A proline on a helix lies at the centre of the site studied here, on a DUF2795 domain-containing protein from a Thermoleophilaceae bacterium. The binder is a nanobody, numbered sequentially along its chain rather than by an antibody scheme. All structures and changes in binding are computed, not measured.

Target sequence: MVQETPLEIVTKYAQGLYWPMDKPIALQELQRRGAPEEVLQIIRDMPQERITGPHQIQNALRQHPLKKYPTWSTHRA

Starting binder: QVQLQESGGGLVQAGGSLRLSCAASERISDFFAIGWFRQGPGKEREFAAAIFPLVDYTYYADSVKGRFTISRDNDKNTVYLQMNSLKPDDTAVYYCAAQRVPSGYRTDDPRAWDYWGQGTQVTVSS

Predicted starting complex, target first:
């Protein structure tokens, strides 16, 4: 199963959003856009209650202790 | 017409616990947010805790984090605030509040909340 990089996830689900926003607003918008539950859970677990940009989400995905996202693309054509 | 009814307030000794209930006239999932504010003697109304049912997220004021837990029972249309390790500074009227949809205000701003209960008194003695 191919797993997207943190950059690919953020680009796919958070593109065009205006920052900063409160975490529950970000969760609602990403959920509406179809973000996977494991991504939403990582966002819930972030220490920040107000998200200042997509880089915070990208960092959370990269550093999550129980979920390992690849640091480079594994996409196949 | 949304109605919110608080219950469970009372007198408790410092270090004790109390559970507040907020019964809503609608399903919990009809709301963007349901939460608790409190107003102590001579103080402004301040945010304590919120649950965001559709995104399964809870948020706490720093002053109660680790001691208070917000939860829900969907079958009873009720939100709970479990308050542990209570201190005299927690003495306040506790208000249940709700947002049907997201507002333009921050979560901890009372102006974000459209519906309010009548309040229940919590008194924590030394």
């Amino acid at each position: 199963m191919v797993q997207e990089t943190p950059l690919e996830i953020v680009t796919k689900y958070a593109q065009g959003l205006y920052w900063p926003m409160d975490k529950p607003i970000a969760l609602q918008e990403l959920q509406r856009r179809g973000a996977p539950e494991e991504v939403l859970q990582i966002i819930r677990d972030m220490p920040q209650e107000r998200i200042t940009g997509p880089h915070q989400i990208q960092n959370a995905l990269r550093q999550h202790p129980l979920k390992k996202y690849p640091t480079w693309s594994t996409h196949r054509a | 017409q949304v109605q919110l009814q608080e219950s469970g307030g009372g007198l408790v000794q410092a270090g004790g616990s109390l559970r507040l209930s907020c019964a809503a006239s609608e399903r919990i999932s009809d709301f963007f947010a349901i939460g608790w504010f409190r107003q102590g003697p001579g103080k402004e109304r301040e945010f304590a805790a919120a649950i965001f049912p559709l995104v399964d997220y809870t948020y706490y004021a720093d002053s109660v984090k680790g001691r208070f837990t917000i939860s829900r029972d969907n079958d009873k249309n009720t939100v709970y605030l479990q308050m542990n390790s209570l201190k005299p500074d927690d003495t306040a009227v506790y208000y249940c509040a709700a947002q049907r949809v997201p507002s333009g205000y921050r979560t901890d701003d009372p102006r974000a909340w459209d519906y309010w209960g009548q309040g229940t008194q919590v008194t924590v003695s030394s």

The proline is the target's P24, and the binder's F32, F52 and Y57 gather around it. CDR2 also reaches the target's L27, Q28, Q31, R44 and E49, while CDR3 meets D22, I25 and R50. Each trial is compared with the parent, the best design up to that point.

## Trial 1: Y57R

The binder's Y57, in CDR2, packs against the target's K23, P24, L27 and R44 and hydrogen-bonds to E49. Predicted binding strength for Y57R is far lower than for the parent. No reliable pose emerges. Arginine probably cannot replace the ring's packing, and it brings positive charge near K23 and R44.

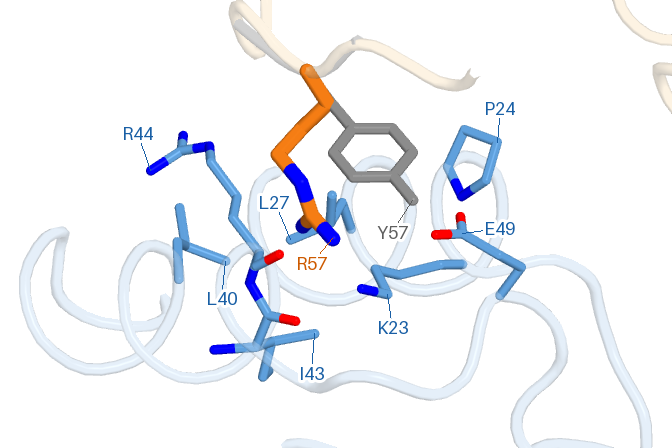
Y57R overlaid on the parent's pose near target K23, P24, L27, R44 and E49, with the old side chain gray, the new one orange and the target blue. In every panel, a dashed line is a polar contact in that particular model; only those that persist from model to model count as bonds in the text.

## Trial 2: V55Y, D56S and Y59V

In CDR2, V55 rests on the target's L27 and Q28, the backbones of V55 and D56 hydrogen-bond to R44, and Y59 touches E49. Introduced together, V55Y, D56S and Y59V are a large predicted setback. The binder cannot be placed with confidence. Tyrosine may crowd the helix, but the three effects are inseparable.

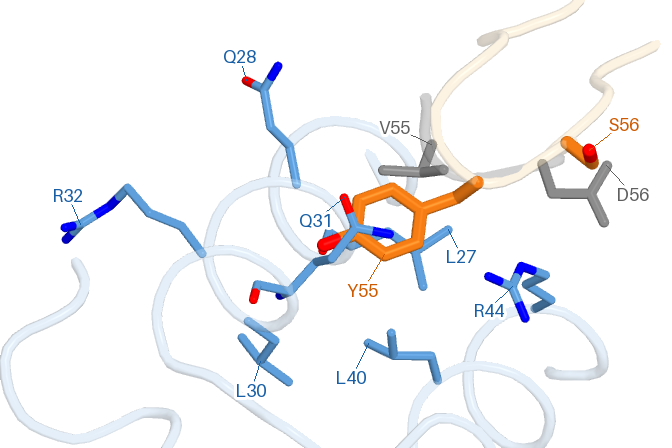
V55Y and D56S overlaid on the parent's pose near target L27, Q28, Q31 and R44.

## Trial 3: F52Y, Y59R and P102M

F52 and Y59 of CDR2 contact the target's P24 and E49 respectively, and P102 of CDR3 lies against I25. Together, F52Y, Y59R and P102M sharply lower the computed affinity. The pose is uncertain. An added hydroxyl, a lost ring or a looser CDR3 could each contribute.

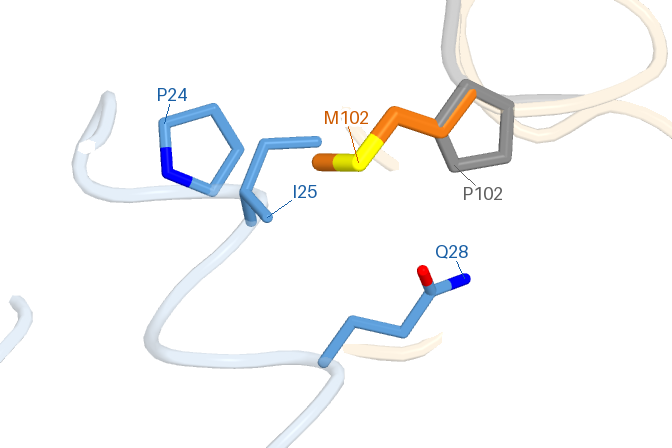
P102M overlaid on the parent's pose near target P24, I25 and Q28.

## Trial 4: F52S

The binder's F52 touches only the target's P24. If the binder acquires F52S, the complex is expected to be much less stable. No dependable pose is found. Aromatic faces stack well on proline, and serine presumably leaves that surface uncovered.

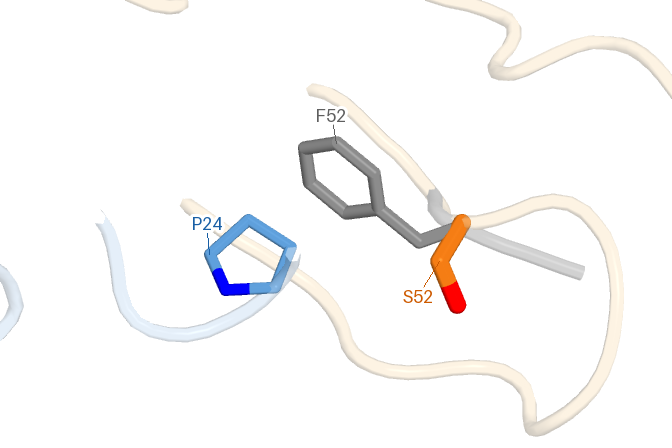
F52S overlaid on the parent's pose beside target P24.

## Trial 5: L54K

L54, in CDR2, meets the target through a backbone hydrogen bond to Q31. With L54K, the binder is expected to bind more tightly. Lysine keeps that bond and adds no contact of its own, so its contacts do not explain the gain. This variant becomes the parent.

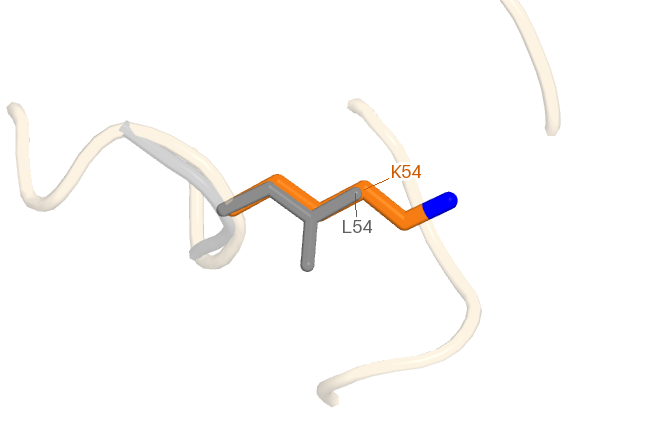
L54K, with no target residue near enough to be drawn.

## Trial 6: F52I

The ring of the binder's F52 still lies on the target's P24. The modelled interaction of the F52I variant loses much of the parent's strength. Its placement is unresolved. Isoleucine is hydrophobic but branched, which suggests that shape matters here as well as nonpolar character.

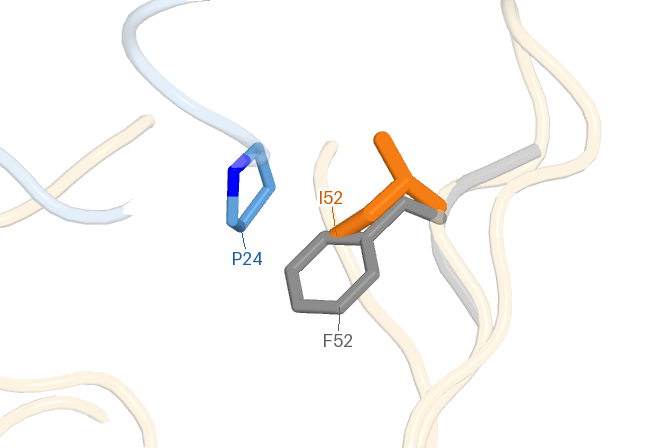
F52I overlaid on the parent's pose beside target P24.

## Trial 7: F32L, Y57D and Y59F

In this parent, F32 of CDR1 covers the target's P24, I25 and Q28. Y57 hydrogen-bonds to K23 and E49 in addition to its packing, and Y59 touches E49. Binding for the F32L, Y57D and Y59F variant seems far weaker in the prediction. No trustworthy pose results. Two rings leave P24 and an acid is introduced near E49, though no single cause is isolated.

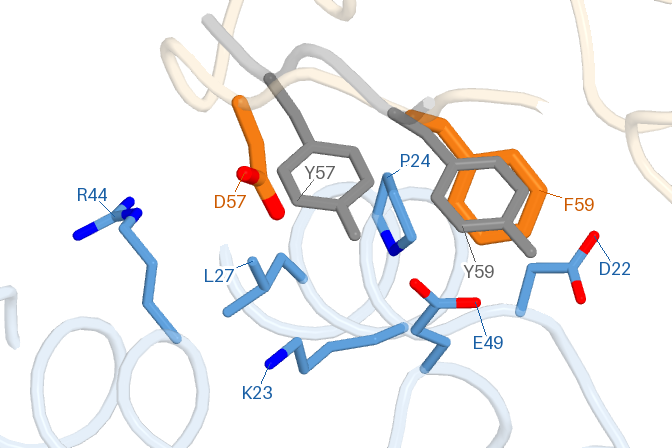
Y57D and Y59F near target K23, P24, L27, R44 and E49.

## Trial 8: D56E

The binder's D56 hydrogen-bonds to the target's R44 through its backbone. Introduced into the parent, D56E is predicted to be roughly neutral. The bond persists, probably because it does not rely on side-chain length, while the glutamate approaches the like charge of the target's E37. The parent keeps D56.

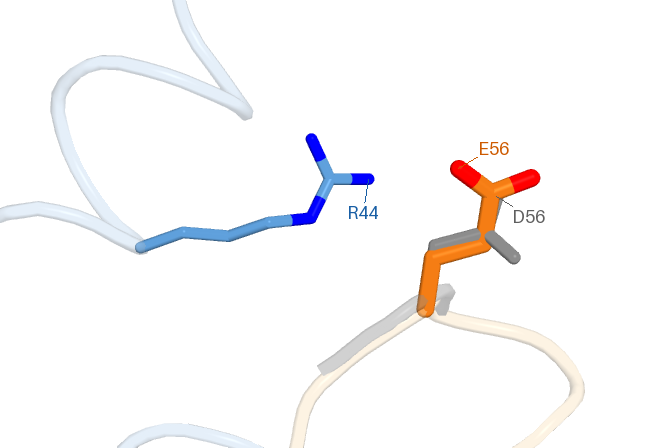
D56E beside target R44.

## Trial 9: T107V

T107, in CDR3, hydrogen-bonds to the target's D22 through both backbone and side chain. T107V raises the computed affinity. Valine keeps the backbone bond and packs against D22, P24 and I25. The binder's R106 also gains a salt bridge to D22, while Y57 stops packing on E49. Replacing the hydroxyl with a methyl probably suits the nonpolar surface of the helix. T107V joins L54K in the parent.

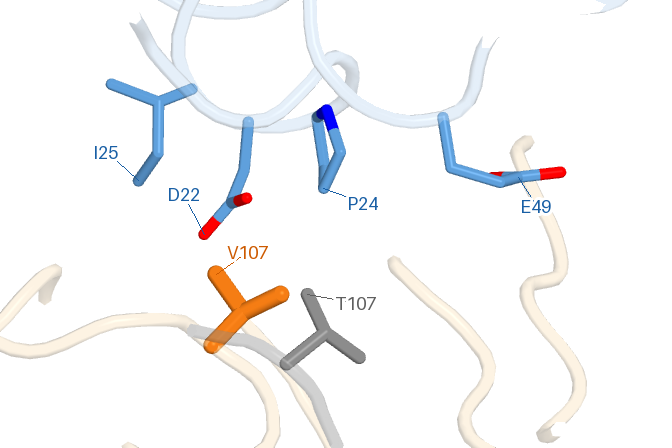
T107V near target D22, P24 and I25.

## Trial 10: F32L, Y57K and R106W

The binder's F32 and Y57 flank the target's P24, while R106 of CDR3 pairs with D22 and lies against R50. If the binder acquires F32L, Y57K and R106W, the complex is expected to be far less stable. The model settles on no firm pose. Two rings and a salt bridge are removed at once, so their shares are unknown.

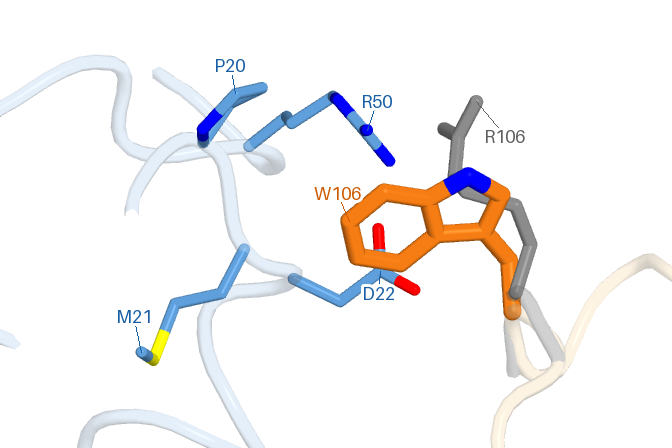
R106W overlaid on the parent's pose near target P20, M21, D22 and R50.

## Trial 11: F52L

The binder's F52 retains its contact with the target's P24. With F52L, the binder is expected to bind much less tightly. The pose is again unreliable. Leucine fares like serine and isoleucine, strengthening the inference that a flat ring is needed.

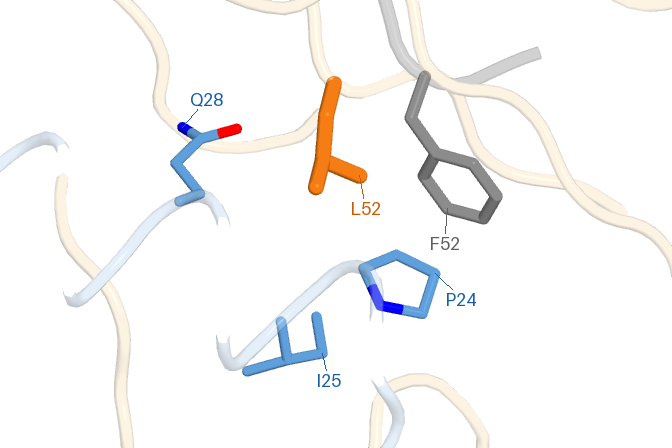
F52L near target P24, I25 and Q28.

## Trial 12: Y105S, D108E and D109P

None of the CDR3 residues Y105, D108 and D109 touches the target consistently. The modelled interaction of the Y105S, D108E and D109P variant gains strength over the parent. S105 packs against the target's M21 and forms a backbone-to-backbone hydrogen bond with D22. E108 only grazes D22, P109 makes no lasting contact, and V107 loses its contact with P24. The loop may settle better against the target, although no one substitution can be credited. All three are carried forward.

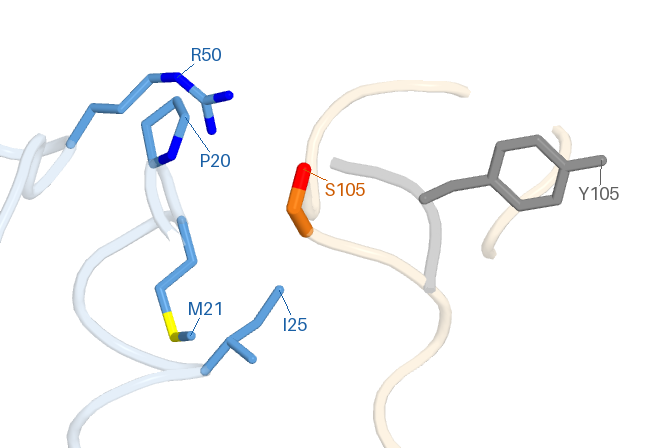
Y105S near target P20, M21, I25 and R50, with the previous binder overlaid on the new pose.

## Trial 13: R106D

The binder's R106 now lies against the target's R50, despite their shared charge. Predicted binding strength for R106D is far lower than for the parent. No convincing pose remains. Although aspartate would complement R50, it probably sacrifices arginine's packing and puts negative charge near D22.

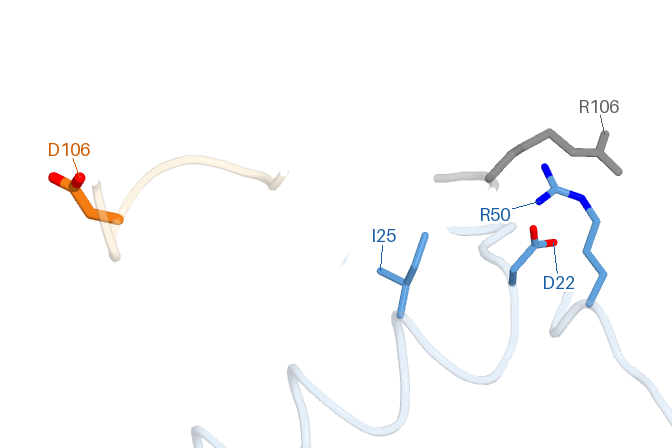
R106D overlaid on the parent's pose near target D22, I25 and R50.

## Trial 14: Y57W

The binder's Y57 hydrogen-bonds to the target's K23 and E49 and packs against K23, P24, L27 and R44. Y57W is a predicted setback for binding. Tryptophan keeps the packing and extends it to E49, and V55 gains contact with P24, but both hydrogen bonds disappear. The loss is milder than with arginine, suggesting that ring and hydroxyl each contribute.

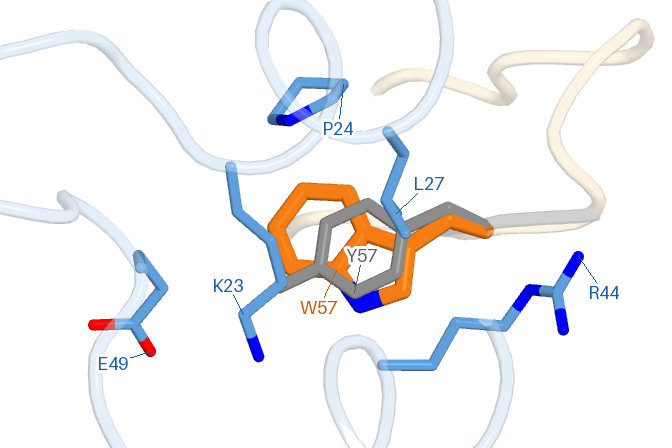
Y57W near target K23, P24, L27, R44 and E49.

## Trial 15: V55D, D56E and S105M

The binder's V55 rests on the target's L27 and Q28, the backbones of V55 and D56 engage R44, and S105 meets M21 and D22. Together, V55D, D56E and S105M greatly lower the computed affinity. The binder's position is uncertain. D56E alone was neutral in an earlier parent, and a charge against L27 is a plausible but untested cause.

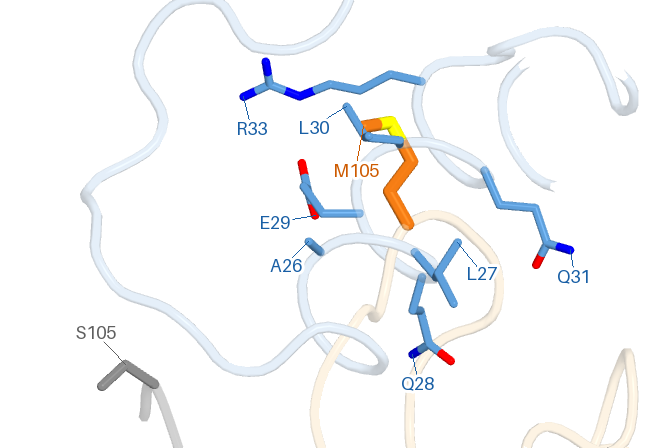
S105M overlaid on the parent's pose, with target L27, Q28 and Q31 among the residues drawn.

## Trial 16: S105R

The binder's S105 touches the target's M21 and pairs its backbone with that of D22. If the binder acquires S105R, the complex is expected to be about as stable as before. Arginine keeps both contacts, packs against Y18 and hydrogen-bonds to the backbone of W19. Ordering a long, flexible side chain may offset these additions. The parent keeps S105.

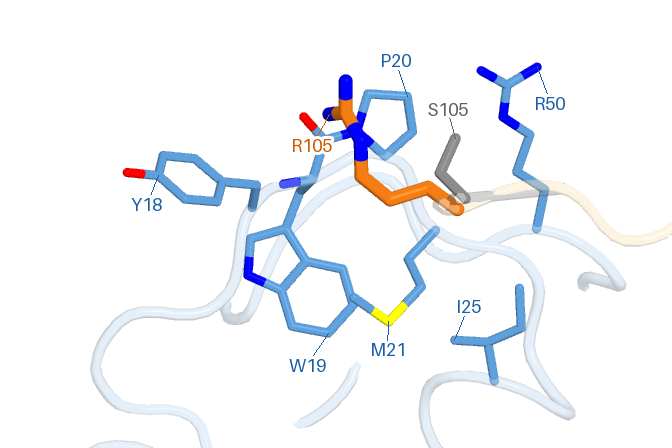
S105R near target Y18, W19, P20 and M21.

## Trial 17: V107E

The binder's V107 packs against the target's D22 and I25, with a backbone hydrogen bond to D22. With V107E, the binder is expected to bind far less tightly. Glutamate forms a salt bridge with R50, but the pose shifts and valine's contacts vanish. The F32–I25 and S105–M21 contacts and the Y57–K23 hydrogen bond are also lost. An acid probably fits poorly between D22 and the nonpolar I25.

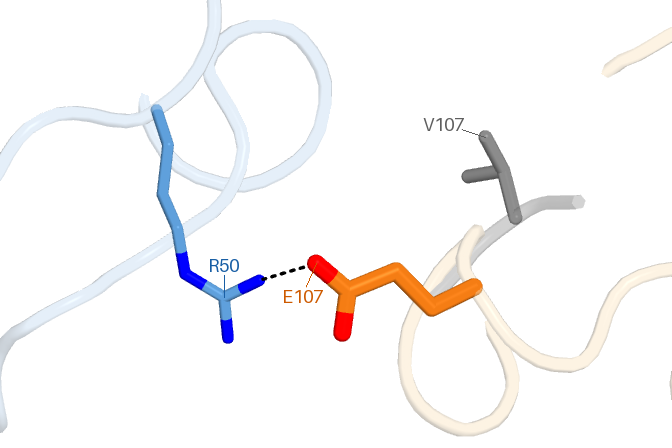
V107E beside target R50, with the parent overlaid on the new pose.

## What the target favors

The best design comes from trial 12 and carries L54K, Y105S, T107V, D108E and D109P. It is predicted to bind far better than the starting nanobody, with a confidently modelled interface that includes a salt bridge from framework K65 to the target's E49.

Final binder: QVQLQESGGGLVQAGGSLRLSCAASERISDFFAIGWFRQGPGKEREFAAAIFPKVDYTYYADSVKGRFTISRDNDKNTVYLQMNSLKPDDTAVYYCAAQRVPSGSRVEPPRAWDYWGQGTQVTVSS

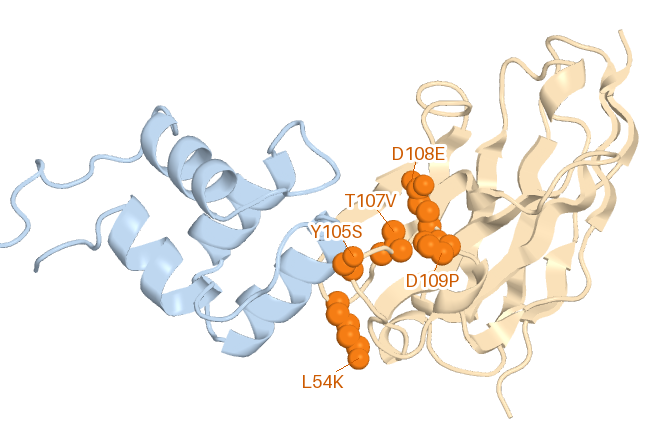
The final complex, with the target pale blue, the binder pale orange and the substituted side chains as orange spheres.

The predictions favor aromatic rings around the target's P24: phenylalanine at binder position 52, and tyrosine at 57, where the hydroxyl can reach K23 and E49. F32, V55, Y59 and P102 complete this surface, though none is tested alone. In CDR3 they favor arginine at 106 against R50 and a compact, nonpolar valine at 107 against D22 and I25.

Positions that bond through the backbone allow more choice: lysine is preferred to leucine at 54, either acid serves at 56, and serine or arginine serves at 105. The predictions disfavor removing the ring at 52, replacing the tyrosine at 57, and placing acids at 106 or 107, even where pairing with R50 looks attractive.